# Nanobody variants against a cytosolic protein from Paenibacillaceae

The target is a cytosolic protein from Paenibacillaceae.

Target sequence: MDGINNILDVKALLRRFGIVIYMGDRLTDYEMWEEELRELYQESMIDMEEFRAAMMILQKAKRNDVDV

Starting nanobody, numbered sequentially rather than by an antibody scheme: QVQLVESGGGLVQPGGSLRLSCAASGFTISDYTMIWVRQAPGKGPEWIAYIESSGSIFRDDSTKGRFTISRDNAKNTLYLQMTSLKPEDTALYYCARGAGYYGSQIYRGPGTQVTVSS

Modelled complex:
């Protein structure tokens, strides 16, 4: 297990479930990915460690985009 | 209505084989990514394999030599062929339809229990 360490790892996790999202705005995409991750966790498709790591990466990415 | 119903689970001895089925209704399985996931008691869920609409197959390394995903589009049914079963494979096995482009809902079945014990 390589862990979830960056945005590319989050994309790979989402692709496993057929999720490929691009709206042309990074903040909108990150928010949509967060909703997909919540659903995946609620439906027992990913475990708590995967969910928490992916959410932390997305929250960090959102803060960087908002500050820039 | 989207429905997924798994079958084919049961009690089997170590080294045995089972074929799990996932009958889909309300949508055409060849239009979506379809996934098998399992969850053992006290553990988090673990993906096993998925097949994309194109027919491309991806399998988790831990089971790929023993488990094979396939589909029969005419019967609208997804399969998981399991061989060389081990007690560690004991889990609830369920299938899922992957999300769409707009983040559409994930649908999963109730699952079928596989118990590997001597």
């Amino acid at each position: 297990m390589d862990g979830i360490n960056n945005i590319l790892d989050v994309k790979a996790l989402l692709r496993r479930f057929g999720i490929v999202i691009y709206m042309g705005d990074r903040l909108t995409d990150y928010e949509m990915w967060e909703e997909e991750l919540r659903e995946l966790y609620q439906e027992s498709m990913i475990d708590m460690e995967e969910f928490r790591a992916a959410m932390m990466i997305l929250q960090k990415a959102k803060r960087n985009d908002v500050d820039v | 209505q989207v429905q997924l119903v798994e079958s084919g689970g049961g009690l089997v001895q170590p080294g045995g084989s089972l074929r799990l089925s996932c009958a889909a209704s309300g949508f055409t399985i060849s239009d979506y990514t379809m996934i098998w996931v399992r969850q053992a008691p006290g553990k988090g869920p673990e993906w096993i394999a998925y097949i994309e609409s194109s027919g491309s197959i991806f399998r988790d390394d831990s089971t790929k030599g023993r488990f094979t995903i396939s589909r029969d589009n005419a019967k609208n049914t997804l399969y998981l062929q399991m061989t060389s079963l081990k007690p560690e494979d004991t889990a609830l096995y369920y299938c899922a339809r992957g999300a769409g482009y707009y983040g559409s809902q994930i649908y999963r079945g109730p699952g079928t229990q596989v118990t590997v014990s001597s």

Every structure and binding outcome here is a computed prediction, not a laboratory measurement.

## Tyrosine 50 to glutamate, phenylalanine 58 to tyrosine, isoleucine 106 to histidine

What happens when the binder takes two edits in CDR2 and one in CDR3, all toward greater polarity?

Result: The variant is predicted to bind far worse than the starting design, which remains the template for further edits. In that template, Tyr50 rests against target Arg16, Phe58 grazes target Arg15, and Ile106 lies against target Glu39, Leu40 and Met45. The variant cannot be placed reliably on the target. Histidine may suit the nonpolar Leu40 and Met45 poorly, but the three effects cannot be separated.

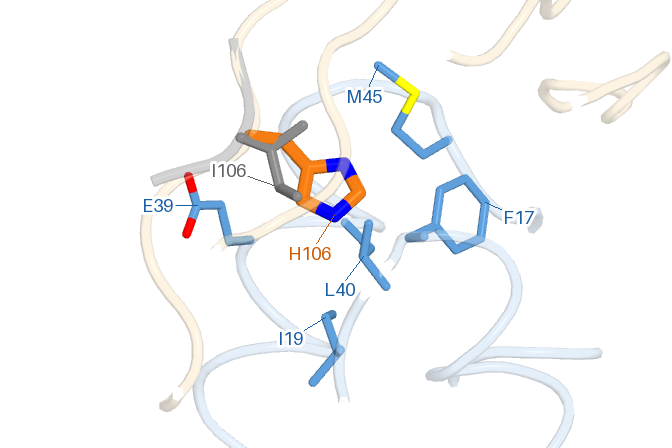
Isoleucine 106 to histidine, overlaid on the template's pose, with the old side chain gray, the new one orange, and target Phe17, Ile19, Glu39, Leu40 and Met45 blue. Dashes in these pictures mark polar contacts in a single prediction; the text follows the consensus of the predictions, so the two can differ.

## Glycine 98 to phenylalanine

What does an aromatic ring do at a CDR3 position that has no side chain?

Result: Predicted binding is far worse, and the template stays. Binder Gly98 only brushes target Phe17, and with phenylalanine no dependable binding arrangement emerges. There may be no room for the ring, or the loop may need a backbone shape that glycine adopts most easily.

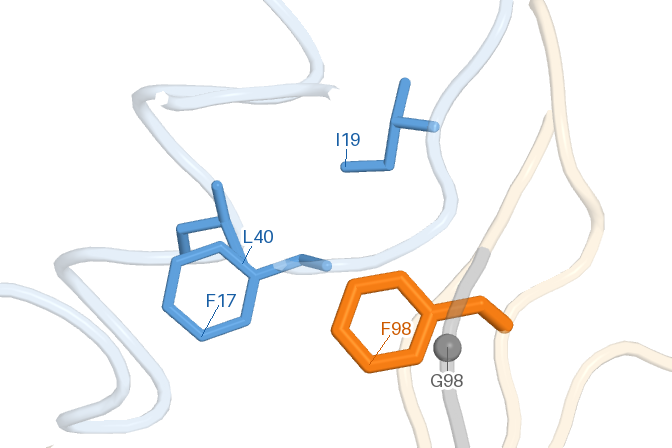
Glycine 98 to phenylalanine, with target Phe17, Ile19 and Leu40.

## Glutamine 105 to arginine

How does the binder respond to an added positive charge in CDR3?

Result: It is predicted to bind about as well as before, and the edit is not kept. Gln105 makes only glancing contact with target Glu39, and so does Arg105. Opposite charges can be neighbors without forming a salt bridge.

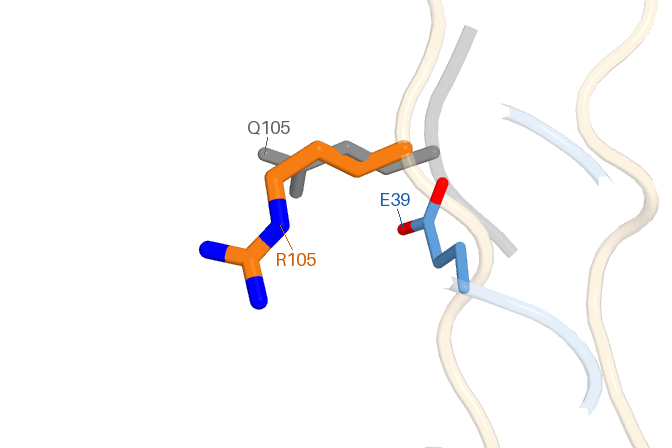
Glutamine 105 to arginine, with target Glu39.

## Tyrosine 101 to methionine, serine 104 to tyrosine, isoleucine 106 to lysine

What if CDR3 loses one ring, gains another and takes on a charge?

Result: This variant is predicted to bind far worse and is set aside. In the template, Tyr101 has no lasting contact with the target, Ser104 skims target Glu36 and Glu39, and Ile106 meets target Glu39, Leu40 and Met45. The new contacts are too uncertain to read. Lysine might seem a match for the glutamates, yet it would put a charge beside nonpolar side chains. Either other edit could also contribute.

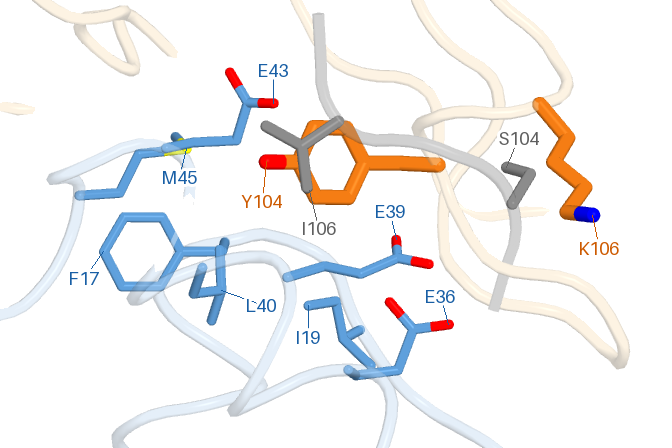
Serine 104 to tyrosine and isoleucine 106 to lysine, with target residues including Glu36, Glu39, Leu40 and Met45.

## Threonine 33 to methionine

Does a longer, less polar side chain in CDR1 make a difference?

Result: Predicted binding is essentially unchanged, so the template keeps threonine. Both Thr33 and Met33 sit against target Phe17 and Gly18. The added length finds no new partner, which suggests that threonine already covers the available surface.

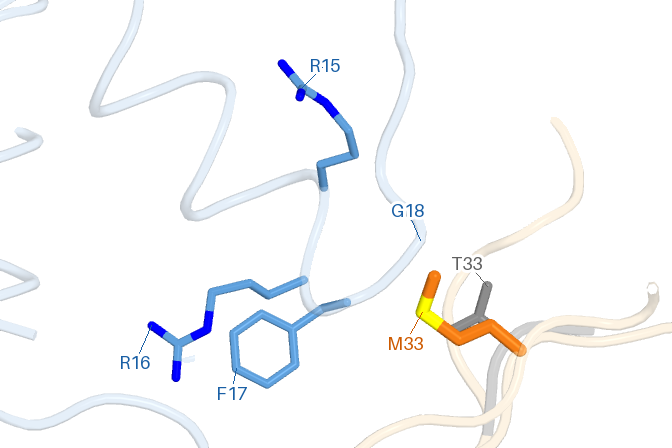
Threonine 33 to methionine, with target Arg15, Arg16, Phe17 and Gly18.

## Alanine 99 to phenylalanine

What follows when a methyl group in CDR3 acquires an aromatic ring?

Result: The variant is predicted to bind better and becomes the template. Ala99 forms a backbone-to-backbone hydrogen bond with target Phe17 and touches Ile19. Phe99 keeps both interactions and also lies against target Phe17, Glu36, Glu39 and Leu40, while binder Ile106 gains contact with Phe17. Broader coverage plausibly helps in this template, since even glutamates offer a ring some nonpolar surface along their stems.

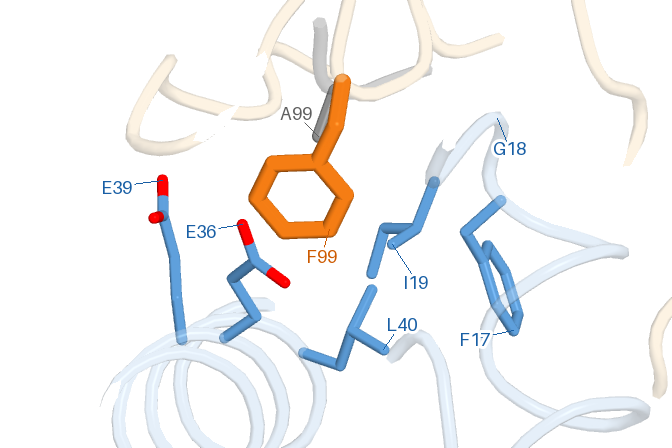
Alanine 99 to phenylalanine, with target Phe17, Gly18, Ile19, Glu36, Glu39 and Leu40.

## Tyrosine 102 to phenylalanine

What is the effect of removing one hydroxyl group from CDR3?

Result: The binder is predicted to bind far worse, and Tyr102 stays. The tyrosine leans on target Met32, whereas the phenylalanine variant has no trustworthy placement. A hydroxyl can help hold a loop in shape, but the contact with Met32 does not explain so large a loss.

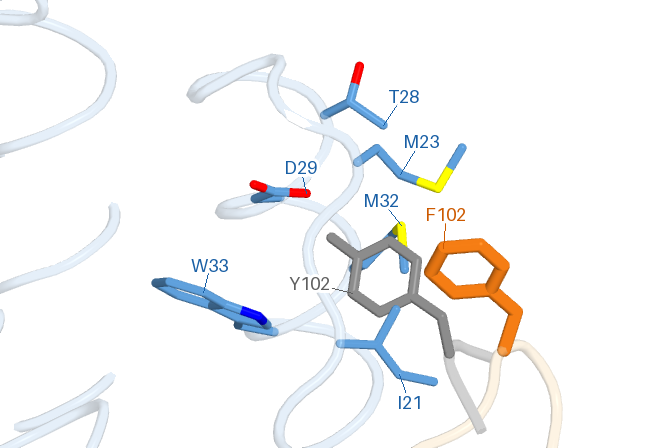
Tyrosine 102 to phenylalanine, with target Ile21, Met23, Thr28, Asp29, Met32 and Trp33.

## Isoleucine 106 to asparagine

How does a polar amide compare with a hydrocarbon of similar size in CDR3?

Result: With asparagine, predicted binding is far worse, so the template stands. Ile106 nestles against target Phe17, Glu39, Leu40 and Met45, and its backbone hydrogen bonds to Glu39. The variant's position on the target is uncertain. Because this edit comes alone, it points directly to position 106, where an amide would probably give up water without finding replacement partners on a largely nonpolar patch.

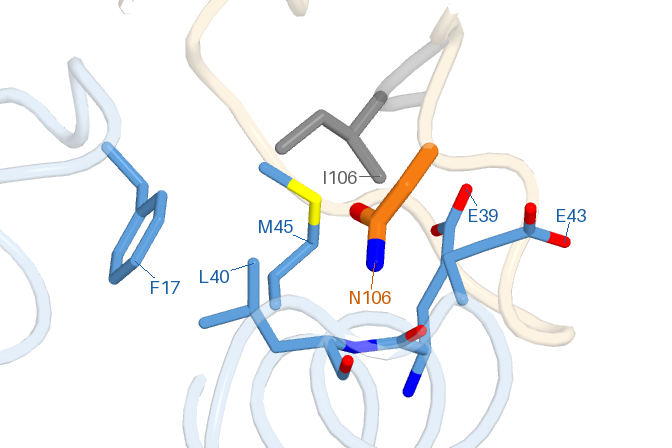
Isoleucine 106 to asparagine, overlaid on the template's pose, with target Phe17, Glu39, Leu40, Glu43 and Met45.

## Phenylalanine 99 to methionine

What if a flexible nonpolar chain replaces this CDR3 ring?

Result: The variant is predicted to bind worse, and the template retains Phe99. Met99 preserves the backbone hydrogen bond to target Phe17 and the contacts with Ile19, Glu36, Glu39 and Leu40, but no longer presses against Phe17. Binder Tyr50 picks up target Arg15. The cost may lie in holding a flexible chain still, or in a looser fit within this template.

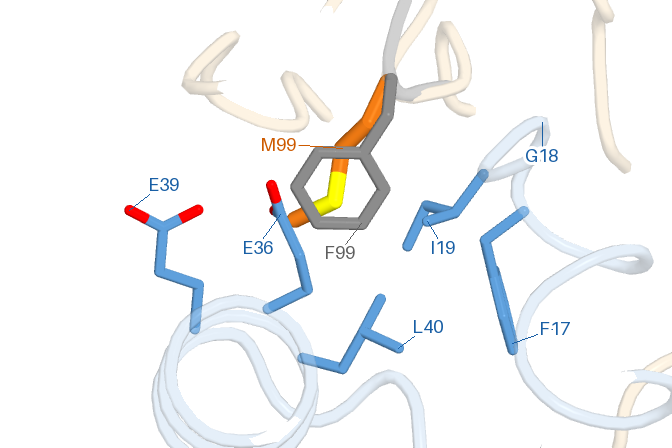
Phenylalanine 99 to methionine, with target Phe17, Gly18, Ile19, Glu36, Glu39 and Leu40.

## Glycine 98 to glutamine

How does this CDR3 position take a flexible, polar side chain?

Result: Binding is predicted to be far worse, and glycine remains. Its faint contact with target Phe17 gives way to a complex too uncertain to interpret. Glutamine and phenylalanine differ greatly yet fare alike, suggesting that glycine's small size or backbone freedom is what matters.

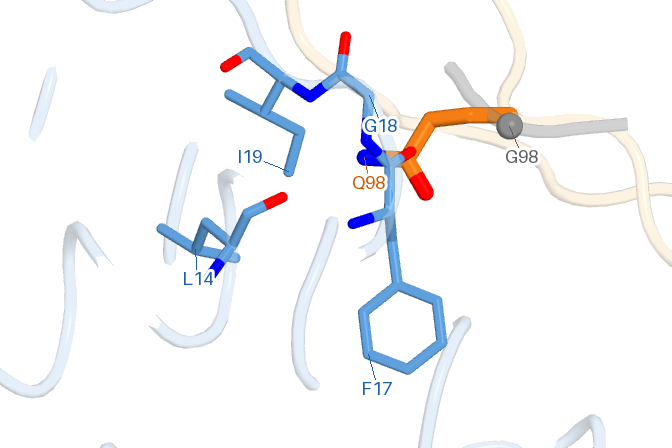
Glycine 98 to glutamine, overlaid on the template's pose, with target Leu14, Phe17, Gly18 and Ile19.

## Tyrosine 50 to alanine

What comes of trimming a large CDR2 side chain to a methyl group?

Result: This variant is predicted to bind far better, and it is the new template. Tyr50 rests against target Arg16, which Ala50 scarcely reaches. Elsewhere, binder Phe58 gains contact with target Arg15, and binder Tyr94 with target Ser44. The tyrosine may have kept the surfaces from settling together: a residue can touch the target and still be a burden.

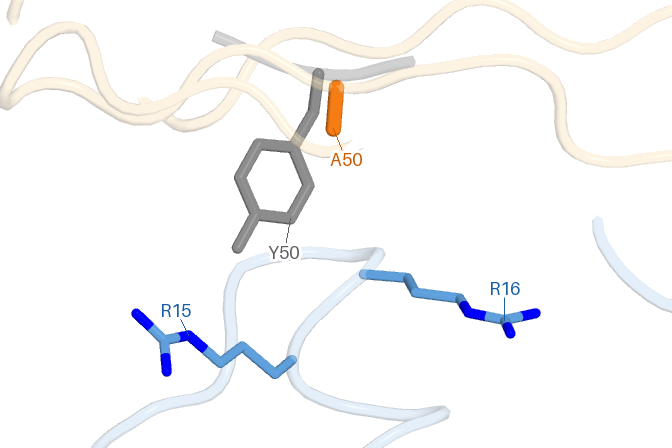
Tyrosine 50 to alanine, with target Arg15 and Arg16.

## Phenylalanine 58 to serine

And if another CDR2 ring gives way to a small polar residue?

Result: The variant is predicted to bind about equally well, leaving the template unchanged. Phe58 lies against target Arg15, while Ser58 has no steady partner on the target. However, Asp60 in the binder's framework gains a salt bridge with target Arg16, so the loss and gain may cancel.

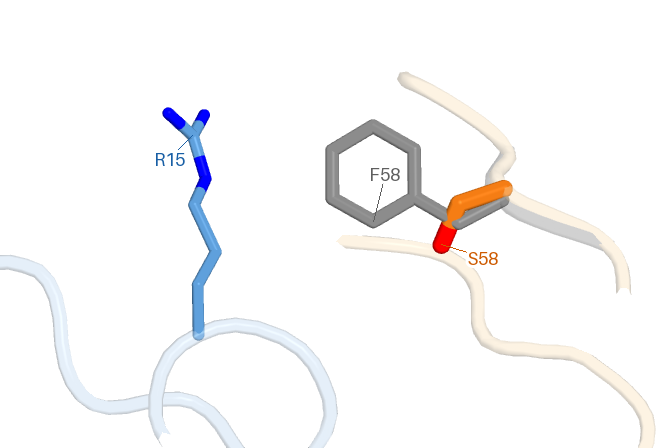
Phenylalanine 58 to serine, with target Arg15.

## Phenylalanine 99 to histidine

How does a smaller, polar ring fare at this CDR3 position?

Result: Predicted binding holds about level, and the edit is not carried forward. His99 keeps the backbone hydrogen bond to target Phe17 and the contacts with Ile19 and Glu36. It trades packing against Phe17, Glu39 and Leu40 for contact with Gly18 and a hydrogen bond to Glu36. Binder Thr33 gains target Phe17, while binder Ile106 loses it and gains Leu40. The polar bond may offset the reduced coverage.

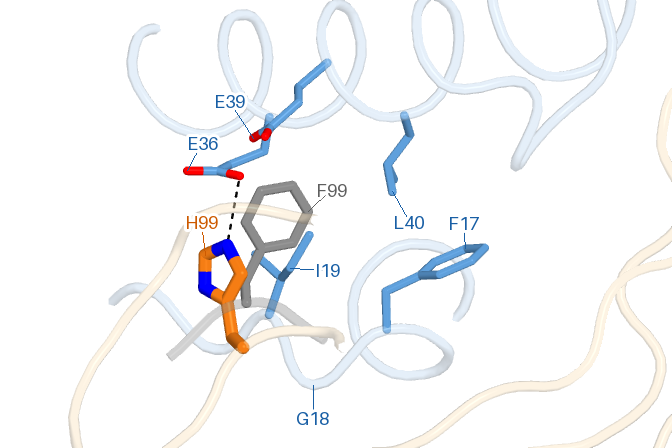
Phenylalanine 99 to histidine, with target Phe17, Gly18, Ile19, Glu36, Glu39 and Leu40.

## Serine 53 to threonine, phenylalanine 58 to proline, phenylalanine 99 to alanine

What happens when two CDR2 edits accompany a return to alanine in CDR3?

Result: The combination is predicted to bind better, and all three edits enter the template. Position 53 has no steady target contact before or after, and Pro58 gives up target Arg15. Ala99 retains the backbone hydrogen bond to target Phe17 but otherwise touches only Gly18 and Ile19.

Elsewhere, binder Asp60 gains a salt bridge with target Arg16, and binder Ser104 a hydrogen bond to target Glu36. Target Phe17 gains contact with binder Thr33 and loses it with Ile106. The new polar bonds may outweigh the lost ring contacts, though no single edit can take the credit.

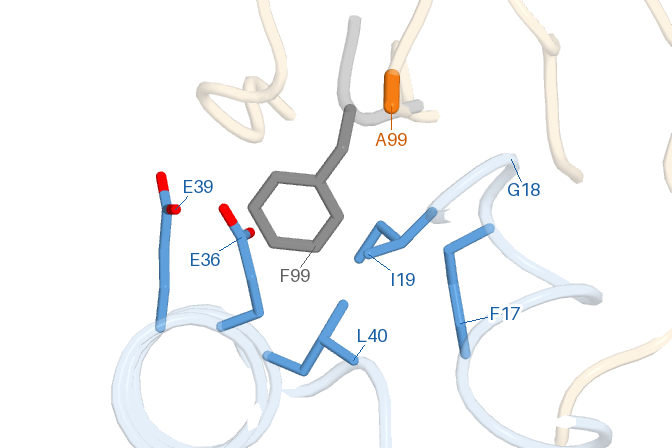
Phenylalanine 99 to alanine, with target Phe17, Gly18, Ile19, Glu36, Glu39 and Leu40.

## Glutamate 52 to glutamine, serine 104 to isoleucine, isoleucine 106 to threonine

What if CDR2 loses a charge while two CDR3 positions swap polar and nonpolar character?

Result: The variant is predicted to bind far worse, so the template holds. In the template, Glu52 forms a salt bridge with target Arg15, Ser104 hydrogen bonds to target Glu36, and Ile106 meets target Glu39, Leu40, Glu43 and Met45. No reliable arrangement is found for the variant. Each edit removes something potentially useful (a charge, a hydroxyl, nonpolar surface), and their shares of the loss are unknown.

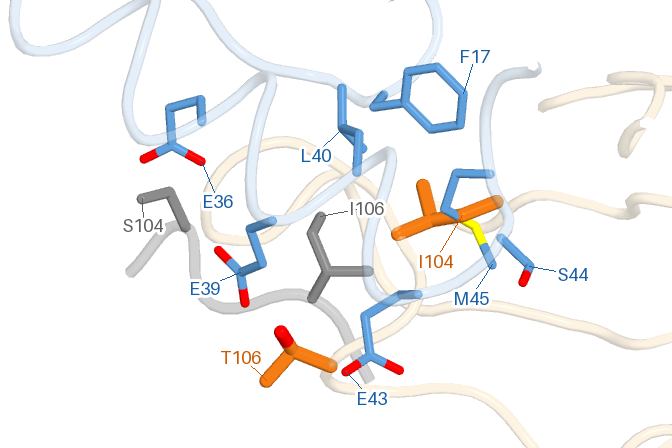
Isoleucine 106 to threonine and serine 104 to isoleucine, overlaid on the template's pose, with target residues including Glu36, Glu39, Leu40 and Met45.

## Glutamine 105 to arginine

What does this CDR3 edit do in the present template?

Result: Predicted binding again changes little, and glutamine stays. Either side chain only grazes target Glu39. The position probably faces mostly water, where both are comfortable.

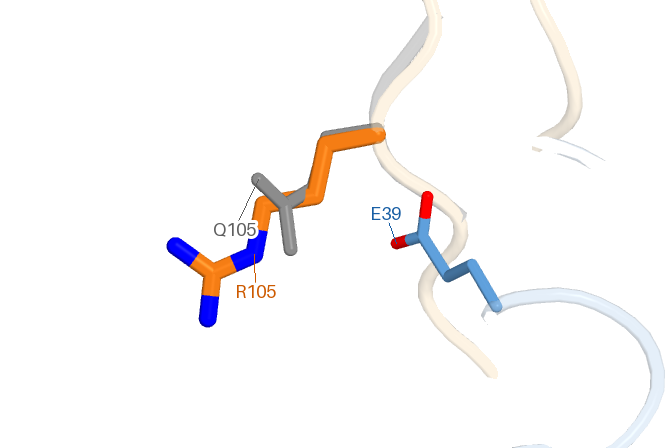
Glutamine 105 to arginine, with target Glu39.

## Threonine 33 to leucine, glutamine 105 to arginine, isoleucine 106 to valine

How does that arginine fare alongside a larger CDR1 residue and a shorter CDR3 neighbor?

Result: This combination is predicted to bind far worse and is dropped. Arg105 now lies against target Glu39 and forms a salt bridge with it. However, Leu33 keeps target Phe17 but loses Gly18, and Val106 keeps target Leu40 and Met45 but loses Glu43 and Glu39, including the backbone hydrogen bond. Binder Ser104 also loses its bond to target Glu36. One new salt bridge apparently cannot repay these losses, although no edit can be blamed alone.

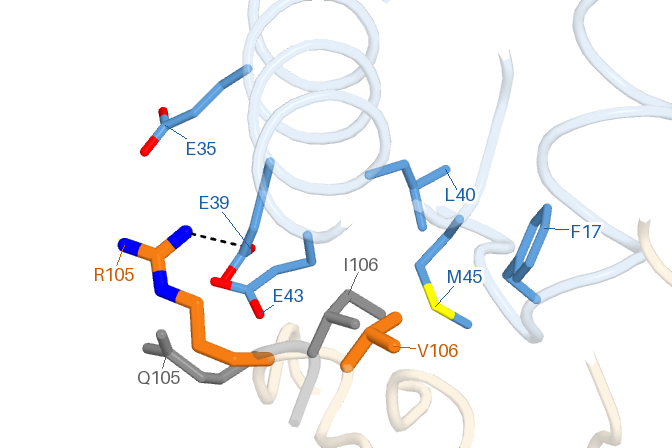
Isoleucine 106 to valine and glutamine 105 to arginine, with target residues including Glu39, Leu40, Glu43 and Met45.

## Alanine 50 to tyrosine

What does tyrosine do here now that the surrounding CDR2 has changed?

Result: The variant is predicted to bind far worse, and Ala50 is retained. Tyr50 makes fuller contact with target Arg16 than alanine does, but binder Trp47 loses its hydrogen bond to the Arg16 backbone. The comparison now favors alanine in both directions, supporting the inference that the ring crowds this part of the interface.

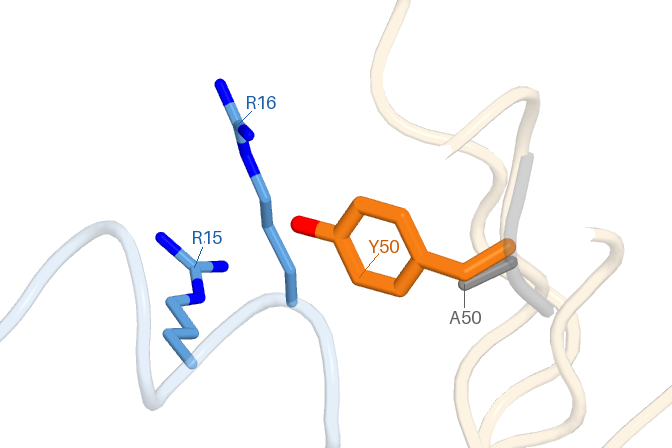
Alanine 50 to tyrosine, with target Arg15 and Arg16.

## The final template and what the target wants

The best design overall carries tyrosine 50 to alanine, serine 53 to threonine and phenylalanine 58 to proline, with position 99 back at alanine. It is predicted to bind far better than the start, and its interface is modelled with confidence.

Final sequence: QVQLVESGGGLVQPGGSLRLSCAASGFTISDYTMIWVRQAPGKGPEWIAAIETSGSIPRDDSTKGRFTISRDNAKNTLYLQMTSLKPEDTALYYCARGAGYYGSQIYRGPGTQVTVSS

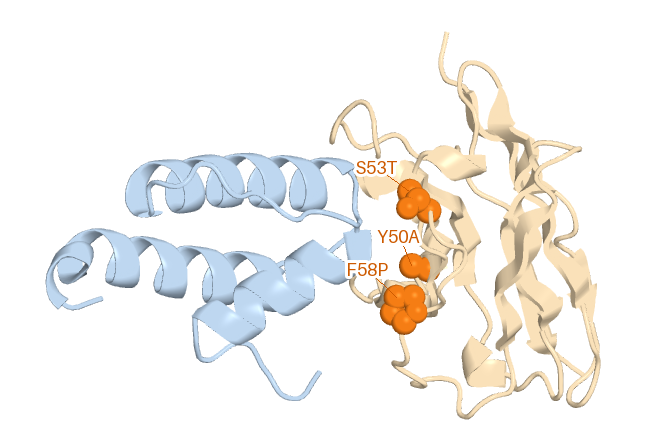
The whole final complex, with the target pale blue, the binder pale orange and the side chains that differ from the start as orange spheres.

The predictions favor nonpolar cover for target Leu40 and Met45. Binder Ile106 touches both and hydrogen bonds through its backbone to target Glu39. Binder Ala96 and framework residues Pro45, Tyr94 and Arg108 also surround Met45, with Tyr94 bonding to the backbone of target Ser44. Nearby, binder Thr33, Ile35 and Trp47 cover target Phe17. Binder position 99 bonds to the Phe17 backbone with every side chain tried, and alanine, phenylalanine or histidine can serve there, depending on the other residues.

Around these patches, the favored design pairs acidic Glu52 and Asp60 with target Arg15 and Arg16, and the small, polar Ser104 with target Glu36. Alanine at binder position 50 is the clearest single gain, probably because it leaves room beside Arg16.

The predictions argue against tyrosine at binder position 50, a side chain at 98, methionine in place of phenylalanine at 99, loss of the Tyr102 hydroxyl, and a polar residue at 106. Methionine at 33 and arginine at 105 are each tolerated but add nothing alone. Overall, they favor side chains that let the whole interface fit over those that merely add contacts of their own.